Biochemist: Which surface of the ribosome maturation factor RimP, from Corynebacterium, does this nanobody cover? Here are the sequences.

Target: MAFPSEQTLKNFLEPLVAERGLDVEQIKTTKAGKKSQVAIRLDGDVRPNSDVLEEMSRTIGDAFDAAEEAGELNFGAGYTLEISTPGVDLPLSEPRHFRRNRGRKIKSSQGEFRIGALSDDEVNVIVVTSARDIAKVQVQRLENLVGSVVEIEFAPAPVVEQDIVELSFEAAKELEAED

Starting nanobody: QVQLQESGGGLVAAGGSLRLSCAASGNIRRIFAMGWYRQAPGKERELVASITVNGRTNYADSVKGRFTISRDNAKNTVYLAMASLKPEDTAVYYCAAQKKLLLGRPLDNLADPDYWGQGTQVTVSS

Structure prediction before any mutation:
């Protein structure tokens, strides 16, 4: 049995971390000398702090040990485990990613936008841009924004944009700009 | 074009009550705030009360506790319930609305109205 694939590890871990209210956002395995490194990025609606990540490191380690003893996984010469949260470079691909980054500015193939509320069915999202000192509100299909990356901002958002992104989807939709 | 139609003004005795209505029509999309200004003779027009798209209300200190603004979203109508009226409340009351989302302004009041009604007279007798 070969060293587990990233997908095999993700499938193994998802139910385990879900008990703690977390998602597996990324797994990366790399060879580093004699051992493989397993880097796992976890997140949730409540972002895990260092205590939670430490607890998860122990929980995951124990689960890997048990799976190896049962013959379900094989880590060969061994591995090192790294548990962290996602960085800003992780592209947004799921509705939860947009929900968790509400109020942040993104760069997409459609342009640069500030993320507002998602619709209840998570098909649409409020986005905000500005031109000539006027904010403009749009409703975008979430699928058109898949692959967007959060931008690092060095100045606070304009006050009106901060207010708009905190509106409910229905309230913000009433402000949608005319074409 | 937004048209604002006020109604409900008139003469009332001090201590009395009055209810103003303002119906919005025309291109009413993207109005984020509506409310009431008033202008007494020889004075500047002043904000009395406002309500925003998310239901947040603001009142002038001189009317707080006596006036209540409300909005019927289905009818695009804003109401001003005025109680415990005083002679100093005598003024022309103007309905106002704002669409512009100005970057330097918070989305919490009716500071820069884009549209105005024709006004309705409220006279409070002593």
């Amino acid at each position: 049995m070969a060293f587990p694939s990233e997908q095999t590890l993700k499938n193994f871990l998802e139910p385990l971390v879900a008990e703690r209210g977390l998602d597996v956002e990324q797994i990366k395995t790399t060879k580093a000398g004699k051992k493989s490194q397993v880097a796992i990025r976890l997140d949730g609606d409540v972002r895990p702090n260092s205590d939670v990540l430490e607890e998860m490191s122990r929980t995951i380690g124990d689960a890997f040990d048990a799976a190896e003893e049962a013959g379900e996984l094989n880590f060969g010469a061994g591995y090192t485990l790294e548990i962290s949260t996602p960085g800003v470079d992780l592209p947004l691909s799921e509705p939860r990613h947009f929900r968790r980054n509400r109020g942040r500015k993104i760069k997409s193939s459609q342009g640069e936008f500030r993320i507002g509320a998602l619709s209840d069915d998570e098909v649409n999202v409020i986005v905000v841009t500005s031109a000539r000192d006027i904010a403009k509100v749009q409703v975008q299909r979430l699928e058109n924004l898949v692959g967007s990356v959060v931008e690092i901002e060095f100045a606070p958002a304009p006050v009106v944009e901060q207010d708009i992104v905190e509106l409910s989807f229905e309230a913000a939709k009433e402000l949608e700009a005319e074409d | 074009q937004v048209q604002l139609q006020e109604s409900g003004g008139g003469l009332v005795a001090a201590g009395g009550s009055l209810r103003l209505s303002c119906a919005a029509s025309g291109n009413i999309r993207r109005i984020f705030a509506m409310g009431w200004y008033r202008q007494a003779p020889g004075k500047e027009r002043e904000l009395v009360a406002s309500i925003t798209v998310n239901g947040r209300t603001n009142y002038a200190d001189s009317v707080k506790g006596r006036f209540t603004i409300s909005r019927d979203n289905a009818k695009n109508t804003v109401y001003l319930a005025m109680a415990s009226l005083k002679p100093e409340d005598t003024a022309v009351y103007y309905c106002a609305a704002q669409k512009k989302l100005l970057l330097g302004r918070p989305l919490d009041n009716l500071a820069d109205p884009d549209y105005w009604g024709q006004g309705t007279q409220v006279t409070v007798s002593s």

Structural biologist: It covers a pair of strands and the acidic, partly helical C-terminal stretch. Numbering runs sequentially along each chain, without an antibody scheme. CDR3 meets target residues 130–135 and 158–167, CDR2 lies by target Leu167 and Glu174, and CDR1 follows the tail to Glu178. All structures and binding outcomes here are computed, not measured.

Biochemist: With that design as the template, what does Asn54→Ile + Pro106→Ile do?

Structural biologist: Predicted binding is weaker. In the template, Asn54 of CDR2 rests against target Leu167, and Pro106 of CDR3 against target Val159. Isoleucine might seem to suit both hydrophobic partners, but the mutant cannot be placed reliably on the target. Losing proline may loosen the loop, though the two effects can't be separated.

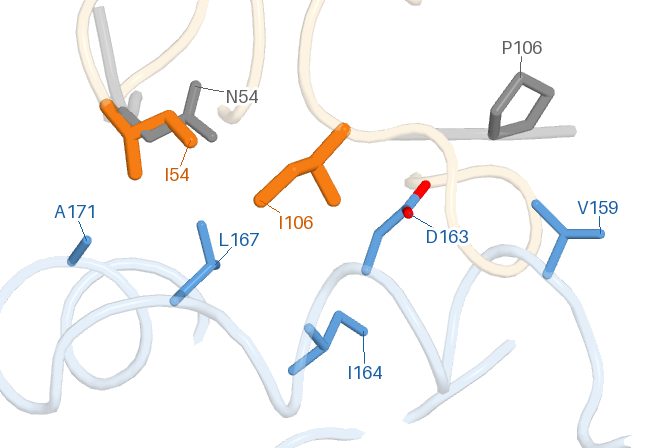
Asn54→Ile + Pro106→Ile overlaid on the template's pose near target Val159 and Leu167, with old side chains gray, new ones orange and target residues blue. These views use one predicted model apiece and draw its polar contacts as dashes; the text follows the consensus of the predictions, so the two can differ.

Biochemist: What about Leu102→Asn, in CDR3?

Structural biologist: It is computed to be unfavorable. Leu102 only grazes target Asp133, Ile134 and Val160, yet with asparagine the binding mode becomes uncertain. Such light contacts explain little; perhaps the leucine helps shape the loop.

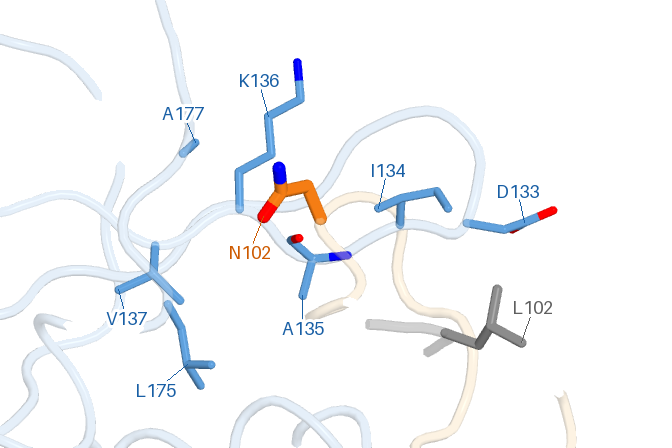
Leu102→Asn overlaid on the template's pose, with target Asp133, Ile134 and Ala135.

Biochemist: And Leu103→Tyr + Pro106→Asn?

Structural biologist: Predicted affinity decreases. The binder's Leu103 nestles among target Ser130, Asp133, Ile134, Ala135 and Pro158, and forms a backbone-to-backbone hydrogen bond with Asp133. Tyrosine may fit that site poorly, while asparagine replaces the proline ring beside target Val159. Either could be why no dependable pose emerges.

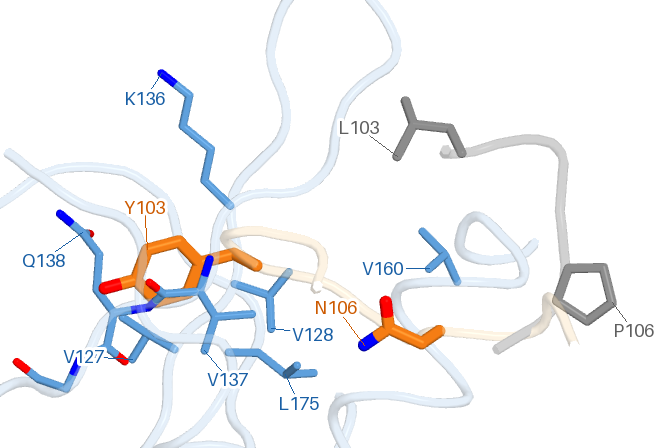
Leu103→Tyr + Pro106→Asn overlaid on the template's pose, with target Lys136, Val137 and Val160.

Biochemist: How does Arg30→Val + Lys100→Ile fare?

Structural biologist: This mutant has weaker predicted binding, and its placement is unclear. In CDR1, Arg30 lies along target residues 175–178, with a salt bridge to Glu178 and a backbone hydrogen bond to Glu174. Lys100 in CDR3 just brushes target Ile134. A branched hydrophobic residue may suit the acidic tail poorly, but either substitution could be responsible.

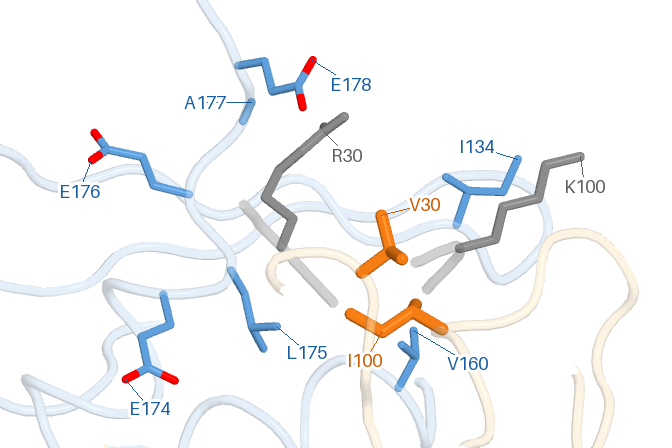
Arg30→Val + Lys100→Ile, with target Ile134, Glu174 and Glu178.

Biochemist: What happens with Arg29→Tyr + Val53→Leu?

Structural biologist: The pair is computed to be unfavorable. The template's Arg29 is at the fringe of target Glu178, and Val53 in CDR2 leans on Glu174. Removing a positive charge and adding hydrophobic bulk could both be unwelcome near glutamates, although the mutant's pose is too uncertain to tell.

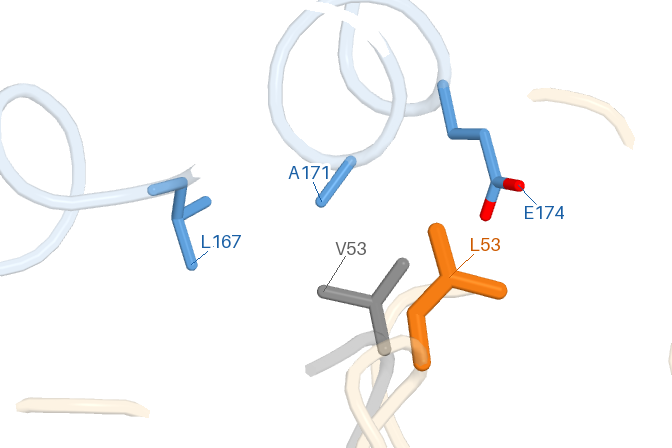
Val53→Leu overlaid on the template's pose, with target Leu167, Ala171 and Glu174.

Biochemist: And Leu103→Arg + Leu107→Thr, both in CDR3?

Structural biologist: Predicted affinity decreases, with no clear binding mode. Leu107 covers target Val160, Asp163, Ile164 and Leu167, and its backbone hydrogen-bonds to Asp163. Threonine offers that largely hydrophobic patch less surface, while arginine brings a charge into Leu103's site. The combined loss of nonpolar contact is a plausible cause.

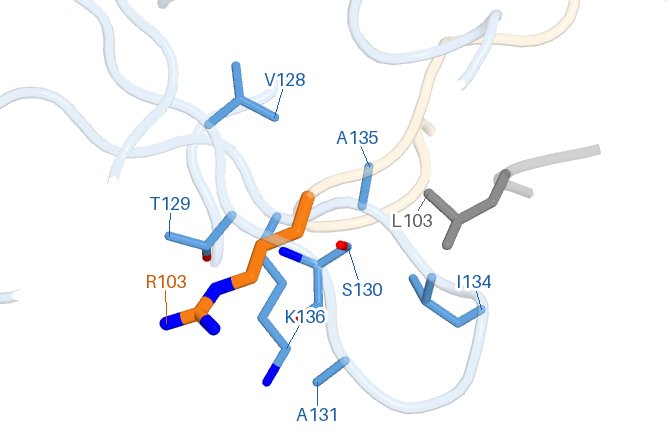
Leu103→Arg overlaid on the template's pose, with target Ser130, Ile134 and Ala135.

Biochemist: What does Phe32→Glu do in CDR1?

Structural biologist: It weakens predicted binding. The phenylalanine ring sits against target Leu175, and the mutant finds no convincing pose. Glutamate probably sacrifices that hydrophobic contact while bringing negative charge toward an already acidic tail.

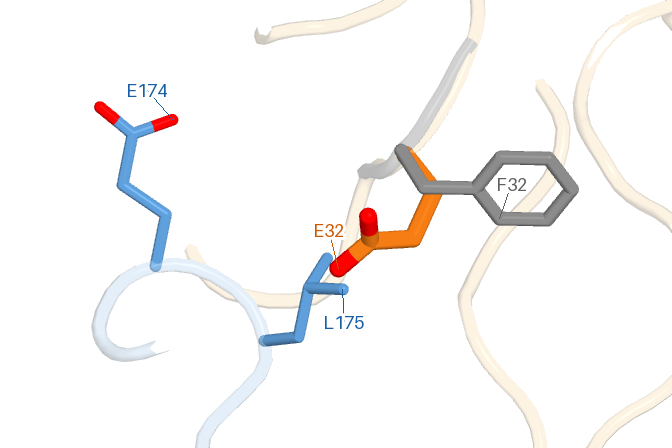
Phe32→Glu overlaid on the template's pose, with target Glu174 and Leu175.

Biochemist: How about Arg30→Leu by itself?

Structural biologist: That is computed to be unfavorable, again without a trustworthy pose. Leucine could keep the backbone bond to target Glu174, but cannot pair with Glu178. I infer that a bulky, greasy side chain is a poor neighbor for these carboxylates.

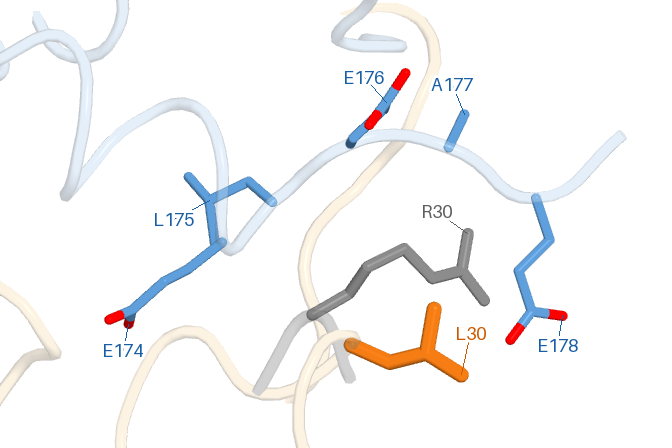
Arg30→Leu overlaid on the template's pose, with target Glu174, Leu175 and Glu178.

Biochemist: And Arg30→Val + Leu101→Tyr?

Structural biologist: Predicted binding is weaker. Leu101 in CDR3 touches target Ala135 and pairs with its backbone, as neighboring strands do. A larger ring could disturb that pairing. However, the mutant has no well-defined position and also puts valine by the acidic tail, so tyrosine's share is unknown.

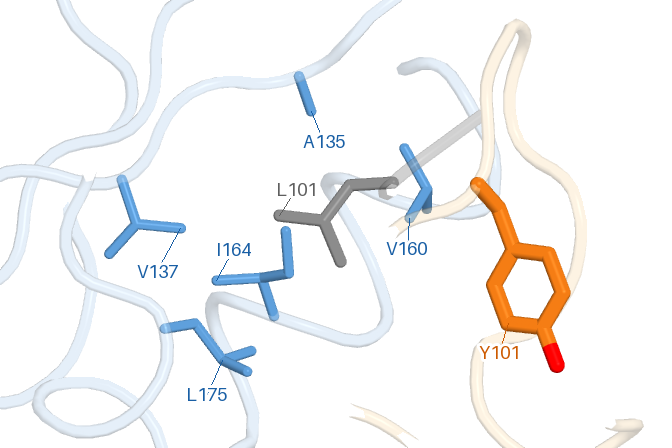
Leu101→Tyr overlaid on the template's pose, with target Ala135, Val137 and Ile164.

Biochemist: What comes of Thr52→Val, in CDR2?

Structural biologist: Predicted affinity increases, and this mutant becomes the template. Neither residue makes a lasting contact with the target, so contacts don't explain the gain. Valine keeps threonine's shape with a methyl in place of the hydroxyl, which might subtly alter how the loop sits.

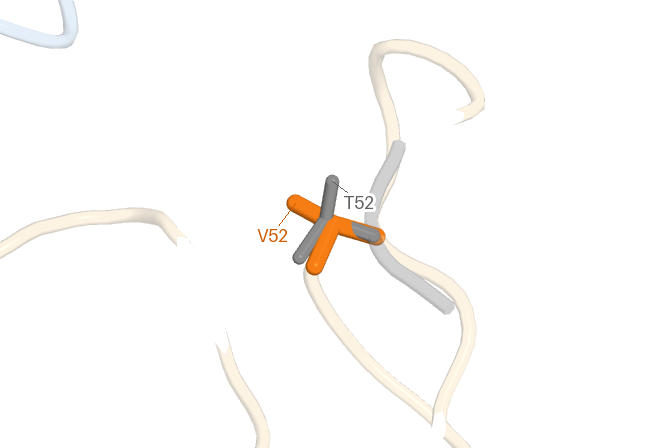
Thr52→Val, with no target residue near enough to be drawn.

Biochemist: What does Leu103→His do on that template?

Structural biologist: Predicted binding is much weaker, and the pose is no longer credible. This single substitution isolates the leucine lying among target Ser130, Ile134, Ala135 and Pro158. A flat, polar ring probably cannot reproduce its fit, which may also unsettle the backbone bond to Asp133.

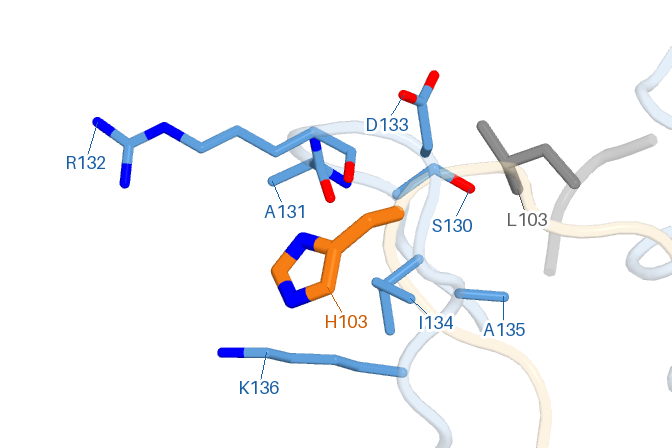
Leu103→His overlaid on the template's pose, with target Ser130, Asp133, Ile134 and Ala135.

Biochemist: And Leu101→Phe + Leu107→Gln?

Structural biologist: Together they are computed to be strongly unfavorable. Phenylalanine may crowd the strand pairing at target Ala135, and glutamine offers a polar amide to Val160, Ile164 and Leu167, where leucine lay. With the pose unresolved, neither explanation can be singled out.

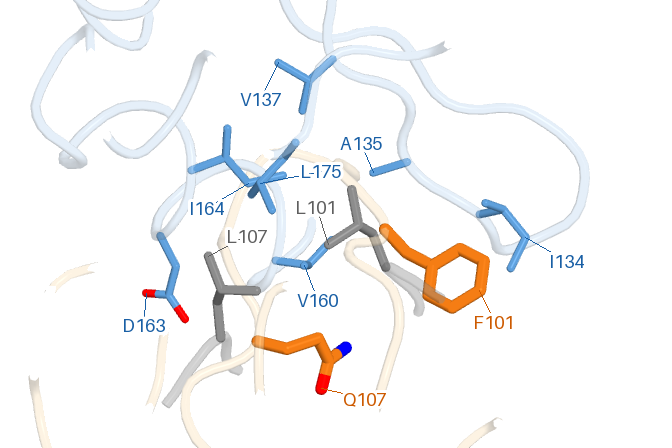
Leu101→Phe + Leu107→Gln overlaid on the template's pose, with target Ala135, Val160 and Ile164.

Biochemist: How does Asn54→Ser + Asp108→Glu turn out?

Structural biologist: Predicted binding is stronger, so both carry into the new template. Where Asn54 touched target Leu167, Ser54 sits against Asp163 and hydrogen-bonds to it, a natural role for a small hydroxyl. Position 108 in CDR3 has no consistent target contact either way.

The interface also shifts. The binder's Phe32 gains target Val160 and Asp163, and Arg29 gains Glu174, while Val53 leaves Glu174 and Leu175, and Arg30 leaves Glu176. Serine is the more visible contributor, but the gain belongs to the pair.

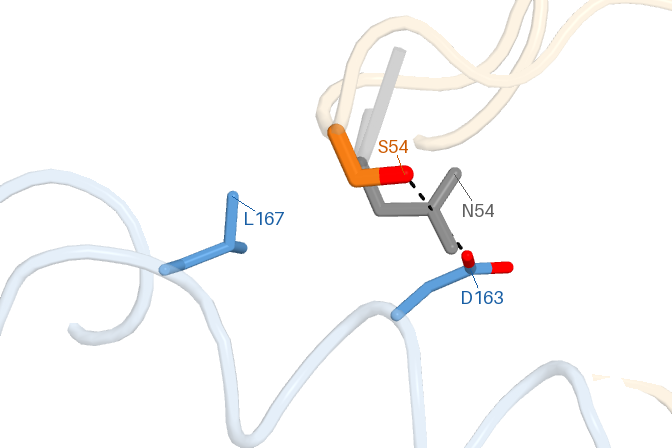
Asn54→Ser, with the earlier binder overlaid on the new pose beside target Asp163 and Leu167.

Biochemist: What about Val53→Gly + Leu103→Ile?

Structural biologist: Predicted affinity decreases sharply, leaving no reliable pose. Val53 now rests on target Leu167, and glycine removes that side chain. Leu103, which here also reaches target Val160, is swapped for an isomer that branches closer to the backbone. Shape may matter there as well as hydrophobicity, though glycine alone might account for the loss.

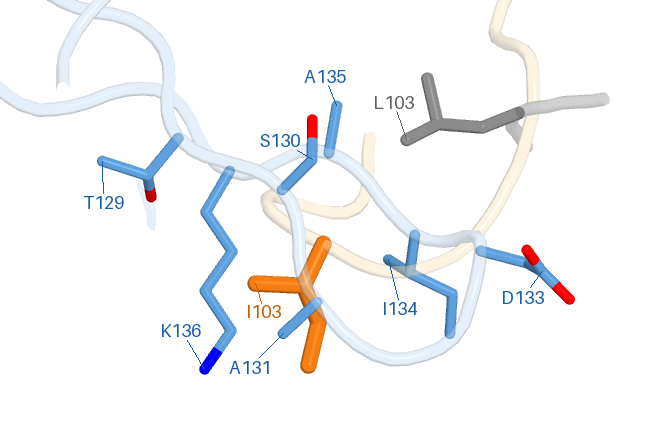
Leu103→Ile overlaid on the template's pose, with target Ser130, Asp133 and Ala135.

Biochemist: And Arg30→Gly + Leu110→Glu?

Structural biologist: This is computed to be favorable and becomes the template. Gly30 only skims target Glu174 and Leu175, giving up arginine's backbone bond and its salt bridge to Glu178. Meanwhile, the binder's Arg29 gains a hydrogen bond to the backbone of target Lys173, and Leu101 loses contact with Ile164. Position 110 in CDR3 stays clear of the target as either residue.

So the Arg30 salt bridge is dispensable in this setting. Glycine may let CDR1 adjust without the hydrophobic bulk of valine or leucine, but Glu110 could contribute too.

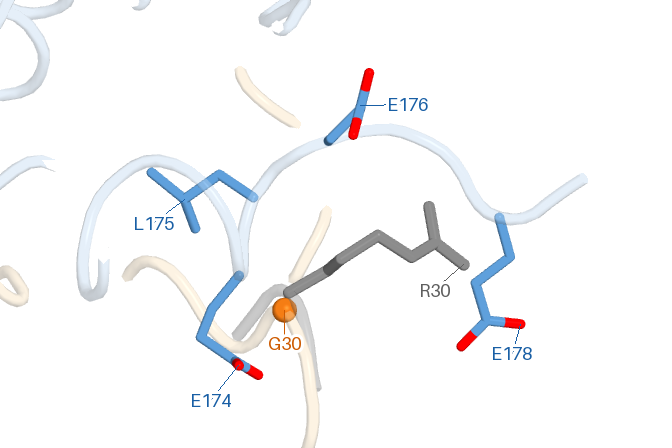
Arg30→Gly, with target Glu174, Leu175 and Glu178.

Biochemist: What happens with Ser54→Leu + Leu103→Gln?

Structural biologist: Predicted binding is far weaker. Leu54 lies against target Glu166 and Leu167, losing serine's hydrogen bond to Asp163. Gln103 keeps the backbone bond to Asp133, hydrogen-bonds to Ser130 and touches Pro158, but loses leucine's contact with Ala135 and Val160. Elsewhere, the binder's Arg56 leaves target Val159 and gains a salt bridge to Glu166, and Leu101 regains Ile164. The new contacts apparently do not repay those lost.

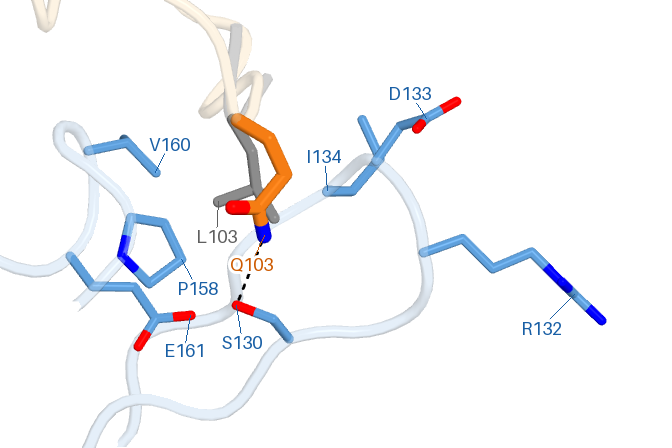
Leu103→Gln, with target Ser130, Asp133, Pro158 and Val160.

Biochemist: Which design comes out best overall?

Structural biologist: The one carrying Arg30→Gly + Thr52→Val + Asn54→Ser + Asp108→Glu + Leu110→Glu. Its predicted binding is much stronger than the starting design's, although the modelled interface is only moderately certain.

Its sequence: QVQLQESGGGLVAAGGSLRLSCAASGNIRGIFAMGWYRQAPGKERELVASIVVSGRTNYADSVKGRFTISRDNAKNTVYLAMASLKPEDTAVYYCAAQKKLLLGRPLENEADPDYWGQGTQVTVSS

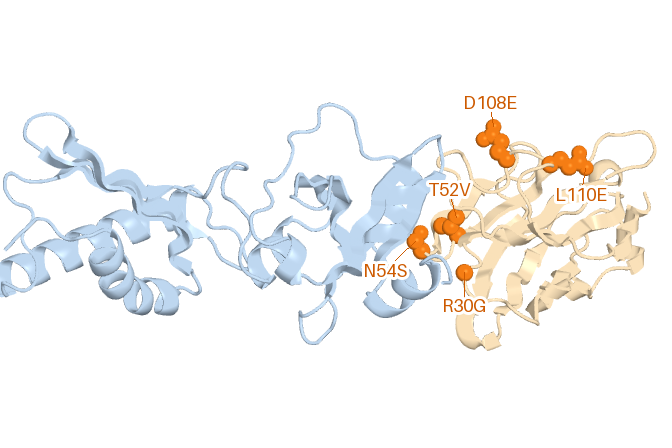
The whole final complex, with the target pale blue, the binder pale orange and side chains that differ from the start as orange spheres.

Biochemist: So what does this target want from a binder?

Structural biologist: The predictions favor leucines at binder positions 101 and 103, with backbone bonds to target Ala135 and Asp133. Leu103 has the clearest support, since every mutant replacing it fares worse. They also favor Phe32 against target Val160, Asp163 and Leu175, and Val53 against Leu167.

Polar partners serve the acidic residues. A small hydroxyl at binder position 54 hydrogen-bonds to target Asp163, and Arg56 forms a salt bridge with it. Arg29 pairs with target Glu174 and Glu178 and bonds to the backbone of Lys173 and Glu176, while position 30 can be glycine.

The predictions argue against branched hydrophobic residues at binder positions 30 and 54, glutamate at 32, asparagine at 102 and aromatic rings at 101. They also favor keeping Pro106 and Leu107, though neither is a steady contact in the final model. The evidence at 54, 101, 106 and 107 comes only from paired substitutions, so it is more tentative.